Biochemist: The target is a phosphopantetheine-binding protein from Actinomycetes.

Target sequence: MLAPVHAITTELIVGLIQAQVPDLGAEIPLSGDTDLWAAGMDSLSSVAVIVAVEEECDVEFPDELLTREVFSSAASIAAAVRSLT

Starting minibinder: NEREALYKAKFKFIRAIFRVARPNPEMLRDLLRIAPDFLIRFLKEIEEIDDEDKEFIKQLDEIRDELKKDDADLEELMERLEEVFEKIERKFQ

Co-folded model of the target and the binder:
């Protein structure tokens, strides 16, 4: 079994989301499965999260991955980043 | 150098707005309201704006006014906004 070369984890993405949208984890800590839209992420904060993820992970999301569904949780974002690396 | 880095960061964020808005029509109106306000503020912070800058502000104001209409053509307005943004970006990069 090979150790992961890239540390693109759901936990990394949770940290980026909390840094960009601090209010999202204020009452209940975010998990990888938290529905970010239901938790209060809005259109503007989603753009901030996308930019932060692209910068930290050194990727650029293609249009087919810039979807409400992909950005609905840290887990789905992490999976999308992994698909690009 | 500091000025260039600040403009680059602002333009990167605006470009991300368009990249997110394009595949997500349910977010289009929200994002289209944000970008003109951001660009107008950017232009008004310039000490010596010229006639071209004033024309950009006029076009951005017109886009904002059109967005207030219930029947606004949001995709057309996005295209117009992108065109104005690209001209601004070219001028100030």
């Amino acid at each position: 079994m090979l150790a992961p070369v890239h540390a693109i984890t759901t936990e990394l993405i949770v940290g980026l989301i909390q840094a960009q949208v601090p209010d999202l984890g204020a009452e209940i800590p975010l998990s990888g499965d938290t529905d970010l839209w239901a938790a209060g992420m809005d259109s503007l904060s989603s753009v901030a999260v996308i930019v932060a993820v692209e910068e930290e992970c050194d990727v650029e999301f293609p249009d087919e991955l810039l979807t409400r569904e992909v950005f609905s949780s840290a887990a789905s974002i992490a999976a999308a980043v992994r698909s690009l690396t | 150098n500091e000025r260039e880095a600040l403009y680059k960061a602002k333009f990167k964020f605006i470009r991300a707005i368009f990249r997110v808005a394009r595949p997500n029509p349910e977010m289009l109106r929200d994002l289209l309201r944000i970008a003109p306000d951001f660009l107008i503020r950017f232009l008004k912070e310039i000490e010596e704006i010229d006639d071209e800058d004033k024309e950009f502000i006029k076009q951005l104001d017109e886009i904002r006014d059109e967005l207030k209409k219930d029947d606004a053509d949001l995709e057309e307005l996005m295209e117009r906004l992108e065109e104005v943004f690209e001209k601004i970006e070219r001028k100030f990069q």

Structural biologist: All structures and binding outcomes here are computed predictions, not measurements.

Biochemist: The binder's Arg19 forms a salt bridge with target Glu54, hydrogen-bonds to Phe61's backbone and rests against Leu66. Does glutamate in place of Arg19 leave binding intact?

Structural biologist: No, it severely impairs predicted binding, and no reliable pose emerges. Reversing the charge probably repels Glu54 and forfeits the hydrogen bond.

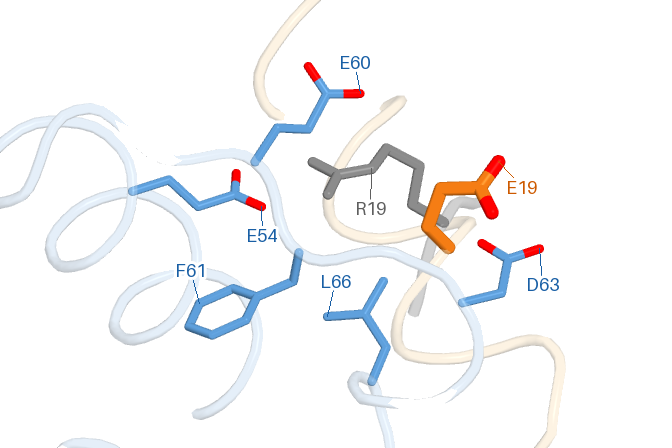
Glutamate (orange) in place of Arg19 (gray), overlaid on the incumbent's pose, with target Glu54, Phe61 and Leu66 (blue). The close-ups each come from a single predicted structure, whose polar contacts are dashed; the discussion ignores those that don't recur across predictions.

Biochemist: In binder helix 1, Lys12 pairs with target Glu55, Phe13 covers target Leu44, Val47 and Ala48, and Val20 meets Val47. Up, down or flat: binding with arginine in place of Lys12, tyrosine of Phe13, threonine of Arg19 and alanine of Val20?

Structural biologist: Sharply down in the prediction, without a trustworthy pose. Losing Arg19 could suffice, but the edits can't be separated.

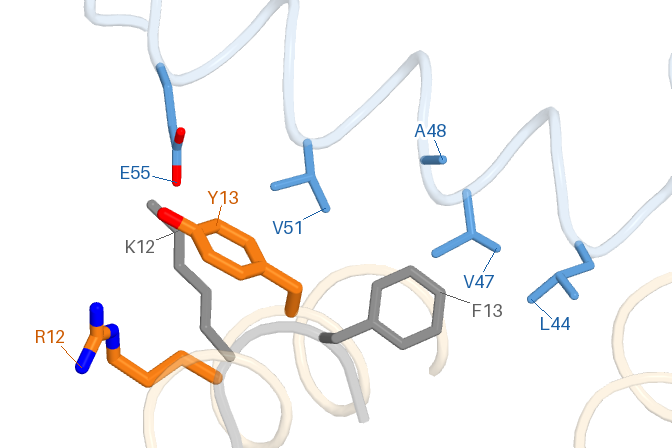
Tyrosine in place of Phe13 and arginine of Lys12, overlaid on the incumbent's pose near target Leu44, Val47 and Glu55.

Biochemist: Would isoleucine in place of Phe13, over that same patch, hurt the binder's grip?

Structural biologist: Yes, it should weaken predicted binding. Isoleucine reaches target Val51 instead of Leu44, Val47 and Ala48, suggesting that hydrophobicity can't replace the ring's shape.

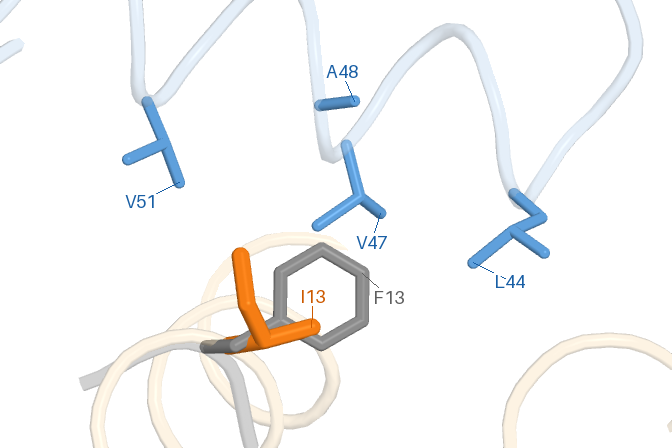
Isoleucine in place of Phe13, with target Leu44, Val47, Ala48 and Val51.

Biochemist: In binder helix 2, Met27 contacts target Trp37 and Ser43, and Ile34 contacts target Leu44. Would you expect leucine in place of both Phe13 and Met27, plus valine in place of Ile34, to help engagement?

Structural biologist: No, it should greatly hinder modelled engagement. Val34 keeps Leu44, but Leu13 loses it, and Leu27 only grazes the target. Thinner packing is the likely cost.

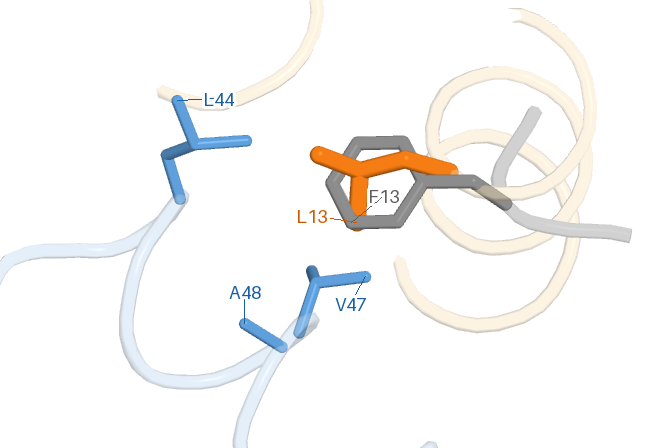
Leucine in place of Phe13, with target Leu44, Val47 and Ala48.

Biochemist: Binder Pro23, ending helix 1, brushes target Asp63 and Leu66. Does alanine in its place leave binding intact?

Structural biologist: Yes, and predicted binding improves, making this variant the incumbent, the design we build on. Ala23 settles against Leu66, perhaps because the helix end is less constrained.

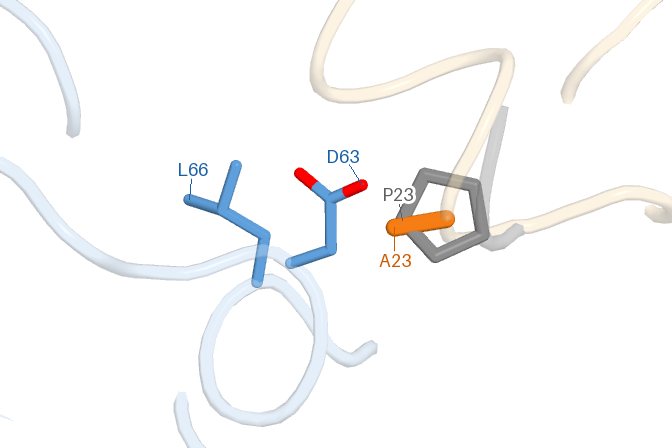
Alanine in place of Pro23, with target Asp63 and Leu66.

Biochemist: Binder Ala16 skims target Val47 and Val51, and binder Glu26 skims target Arg68. Up, down or flat with threonine in place of Ala16, proline of Ala23, aspartate of Glu26 and glutamate of Met27?

Structural biologist: Predicted binding is far down, with no dependable pose. Proline undoes the earlier gain, and a charge beside target Trp37 may compound that.

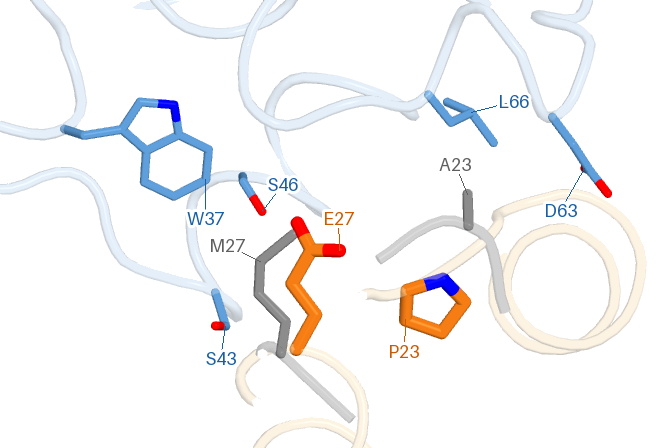
Glutamate in place of Met27 and proline of Ala23, overlaid on the incumbent's pose near target Trp37, Ser43 and Leu66.

Biochemist: Binder Arg22 just reaches target Asp63. Would lysine in its place hurt the grip?

Structural biologist: No, predicted binding holds steady, and the incumbent stays. Lysine makes no lasting contact, so that touch seems dispensable.

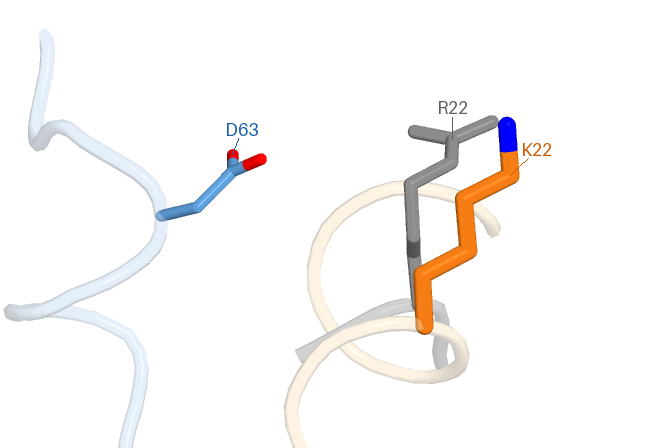
Lysine in place of Arg22, with target Asp63.

Biochemist: Binder Asp30 grazes target Ser43. Would asparagine in its place help?

Structural biologist: No, modelled engagement seems unaffected, so Asp30 stays. Asparagine grazes Ser43 too, suggesting the charge matters little.

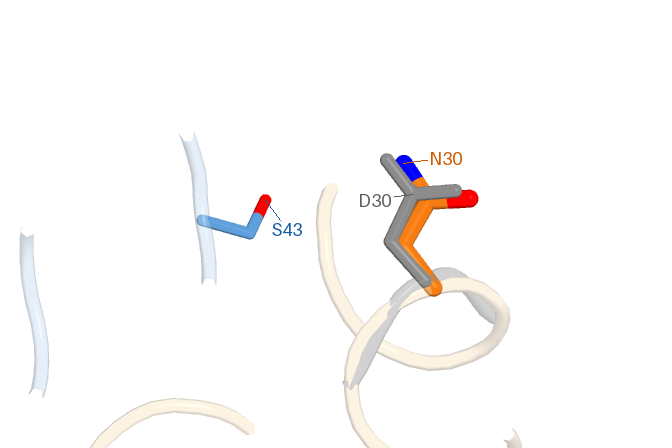
Asparagine in place of Asp30, with target Ser43.

Biochemist: The binder's loop residue Asn24 hydrogen-bonds to the target backbone at Leu66 and Arg68. Does glycine in place of both Asn24 and Asp30, with tyrosine in place of Ile34, leave binding intact?

Structural biologist: No, predicted binding suffers badly. Both glycines lose contact, although Tyr34 keeps target Leu44 and binder Leu31 gains target Val47. Lost hydrogen bonds and a floppier backbone are plausible causes.

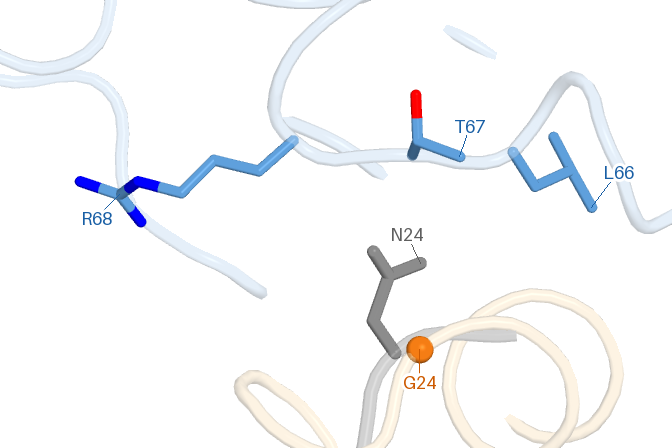
Glycine in place of Asn24, with target Leu66, Thr67 and Arg68.

Biochemist: Binder Ile14 has no stable target contact. Up, down or flat with valine in place of Ile14, glutamate of Asn24 and serine of Ile34?

Structural biologist: Up, as modelled, and this becomes the incumbent. Glu24 lies against target Thr67 and Arg68, hydrogen-bonding to the latter's backbone. Ser34 retains Leu44, and Val14 stays uninvolved. Binder Ile17 shifts from target Val47 to Leu44, while Val20 gains target Leu66 and Phe71. An acid may suit Arg68's positive charge, but no single edit can take the credit.

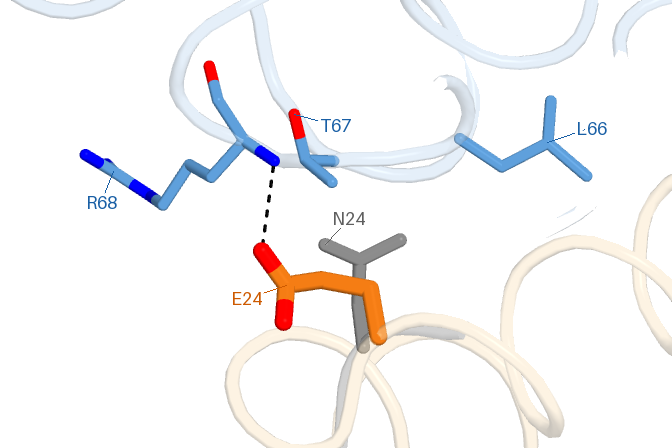
Glutamate in place of Asn24, with target Leu66, Thr67 and Arg68.

Biochemist: Binder Leu31 sits against target Ser43 and Val47. Would tryptophan in place of Phe13, phenylalanine of Ile17, lysine of Glu24 and valine of Leu31 hurt the grip?

Structural biologist: Yes, predicted binding weakens greatly, and the pose is uncertain. Larger rings might crowd target Leu44, and lysine might repel Arg68.

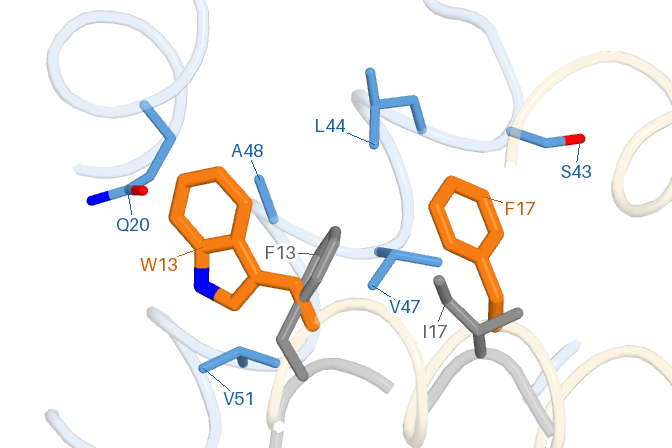
Tryptophan in place of Phe13 and phenylalanine of Ile17, with target Leu44, Val47 and Ala48.

Biochemist: Would glycine in place of Ala16, which lightly touches target Val47 and Val51, help engagement?

Structural biologist: No, the prediction is about the same, so Ala16 stays. Both light touches persist. Binder Lys12 gains target Val51 while Val20 loses target Leu66, possibly an even trade.

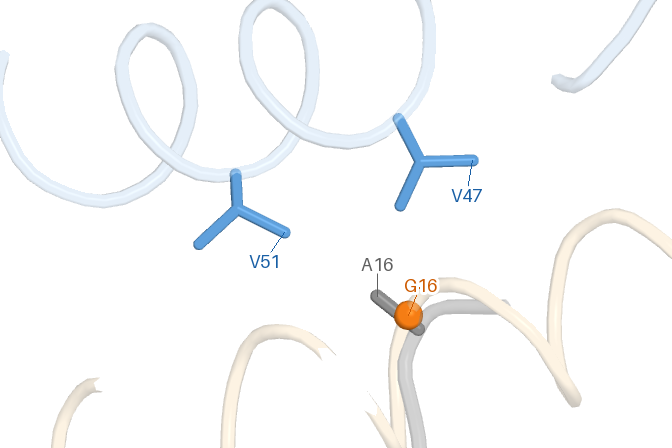
Glycine in place of Ala16, with target Val47 and Val51.

Biochemist: Does glutamate in place of Ser34, against target Leu44, leave binding intact?

Structural biologist: Yes, essentially untouched in the model, and Ser34 stays. Glutamate also meets Leu44, so this position appears tolerant.

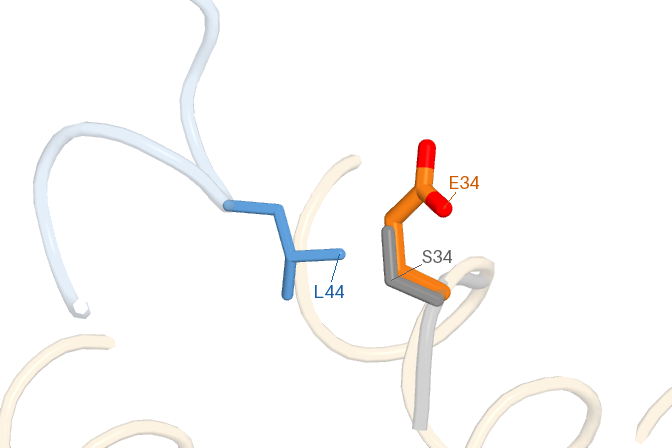
Glutamate in place of Ser34, with target Leu44.

Biochemist: Glu83, in binder helix 4, has no target partner. Up, down or flat with lysine in its place?

Structural biologist: Predicted binding is flat, and the edit is dropped. Lysine also contacts nothing on the target, presumably being too distant.

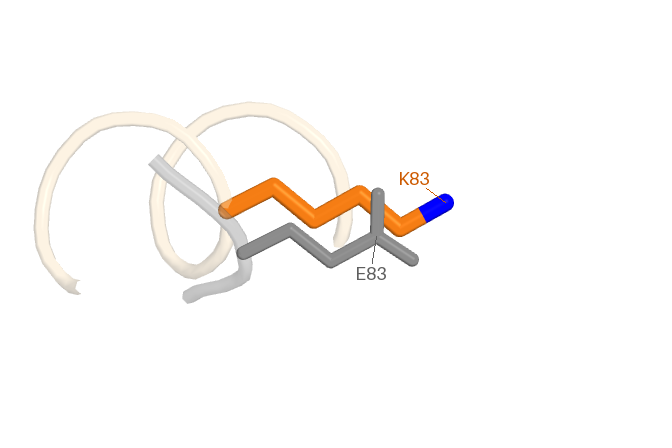
Lysine in place of Glu83, with no target residue close enough to draw.

Biochemist: Binder Ile17 contacts target Leu44, while binder Leu28, Phe38 and Ile49 make no consistent target contact. Would lysine in place of Leu28 and valine in place of the other three hurt the grip?

Structural biologist: No, predicted binding improves, giving a new incumbent. Val17 meets target Val47 and Val38 meets Leu44, while Lys28 and Val49 stay off the interface. Lys12 gains packing against target Glu55, and Glu24 loses packing against Arg68 but keeps the hydrogen bond. The smaller side chains may fit the hydrophobic patch better, though none is tested alone.

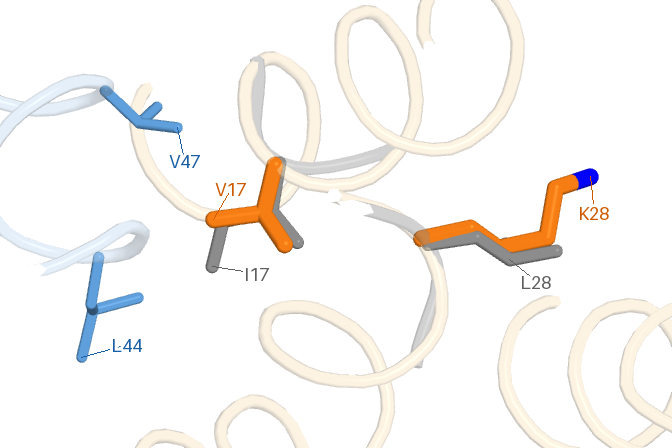
Valine in place of Ile17 and lysine of Leu28, with target Leu44 and Val47.

Biochemist: Binder Met27 now contacts target Trp37, Ser43, Arg68 and Phe71, and Leu31 spans target Ser43, Leu44 and Val47. Would leucine in place of Glu24, isoleucine of Met27 and valine of Leu31 help?

Structural biologist: No, expect far poorer engagement. Leu24 contacts target Leu66, Thr67 and Arg68 without the hydrogen bond, Ile27 keeps only Ser43, and Val31 loses Leu44. Binder Val17 and Val20 also shed contacts, though Arg19 gains target Glu60. The beta-branched replacements probably lack reach.

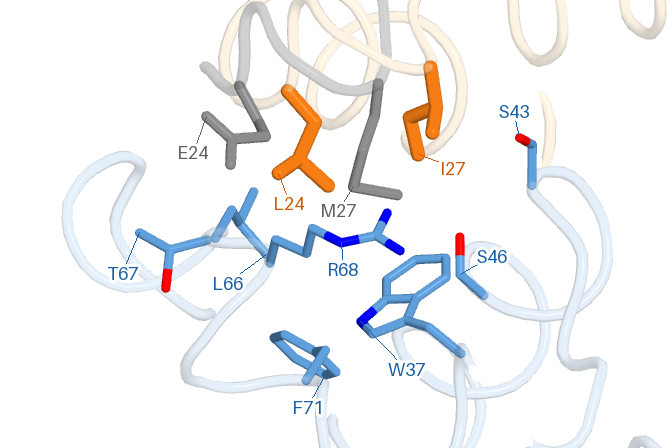
Isoleucine in place of Met27 and leucine of Glu24, with target Trp37, Ser43, Arg68 and Phe71.

Biochemist: Binder Glu24 rests on target Thr67 and bonds to Arg68's backbone. Does tyrosine in its place leave binding intact?

Structural biologist: No, it heavily impairs predicted binding. Tyrosine keeps both interactions and adds packing against Arg68, so its own contacts don't explain this. Binder Val20 loses target Leu66 and Phe71, and binder Glu26 loses Arg68, so the ring may disturb neighbouring packing.

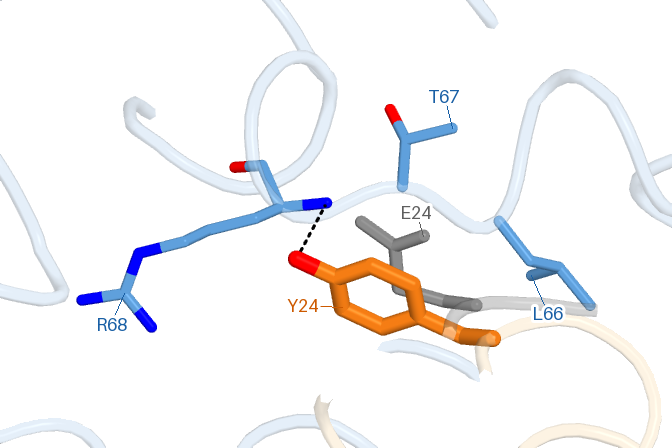
Tyrosine in place of Glu24, with target Leu66, Thr67 and Arg68.

Biochemist: Which design comes out best?

Structural biologist: The incumbent carrying Val14, Val17, Ala23, Glu24, Lys28, Ser34, Val38 and Val49. It is predicted to bind far better than the starting design, with a confidently modelled interface.

Final sequence: NEREALYKAKFKFVRAVFRVARAEPEMKRDLLRSAPDVLIRFLKEIEEVDDEDKEFIKQLDEIRDELKKDDADLEELMERLEEVFEKIERKFQ

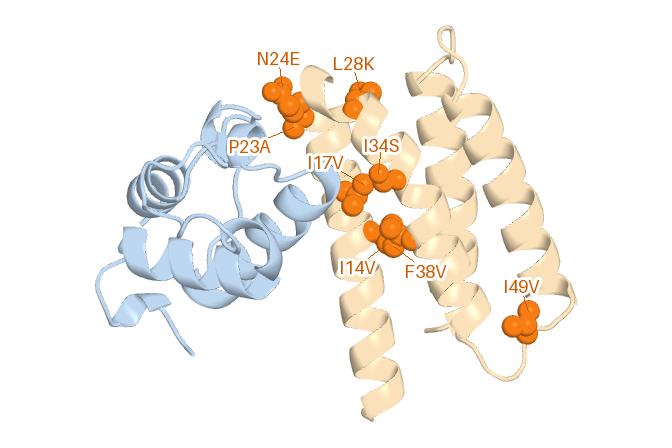
The final complex, with the target pale blue, the binder pale orange and side chains that differ from the start as orange spheres.

Biochemist: What does this target want from a binder?

Structural biologist: The predictions favor well-fitted hydrophobic packing over target Leu44 and Val47: phenylalanine at binder position 13, valines at 17, 20 and 38, and leucine at 31. They favor long, flexible Met27 reaching target Trp37 and Phe71, and small Ala23 against target Leu66. Around that core, binder Arg19 and Lys12 pair with target Glu54 and Glu55, respectively, and binder Glu24 bonds to target Arg68's backbone.

Single edits support the choices at binder positions 13, 19, 23 and 24, while the others rest on contacts and combined edits. Positions 16, 22, 30, 34 and 83 each tolerate a substitution. The predictions disfavor isoleucine at 13, an acid at 19, proline at 23 and tyrosine at 24. Less certainly, they also disfavor larger rings over the hydrophobic patch and shorter side chains at 27 and 31.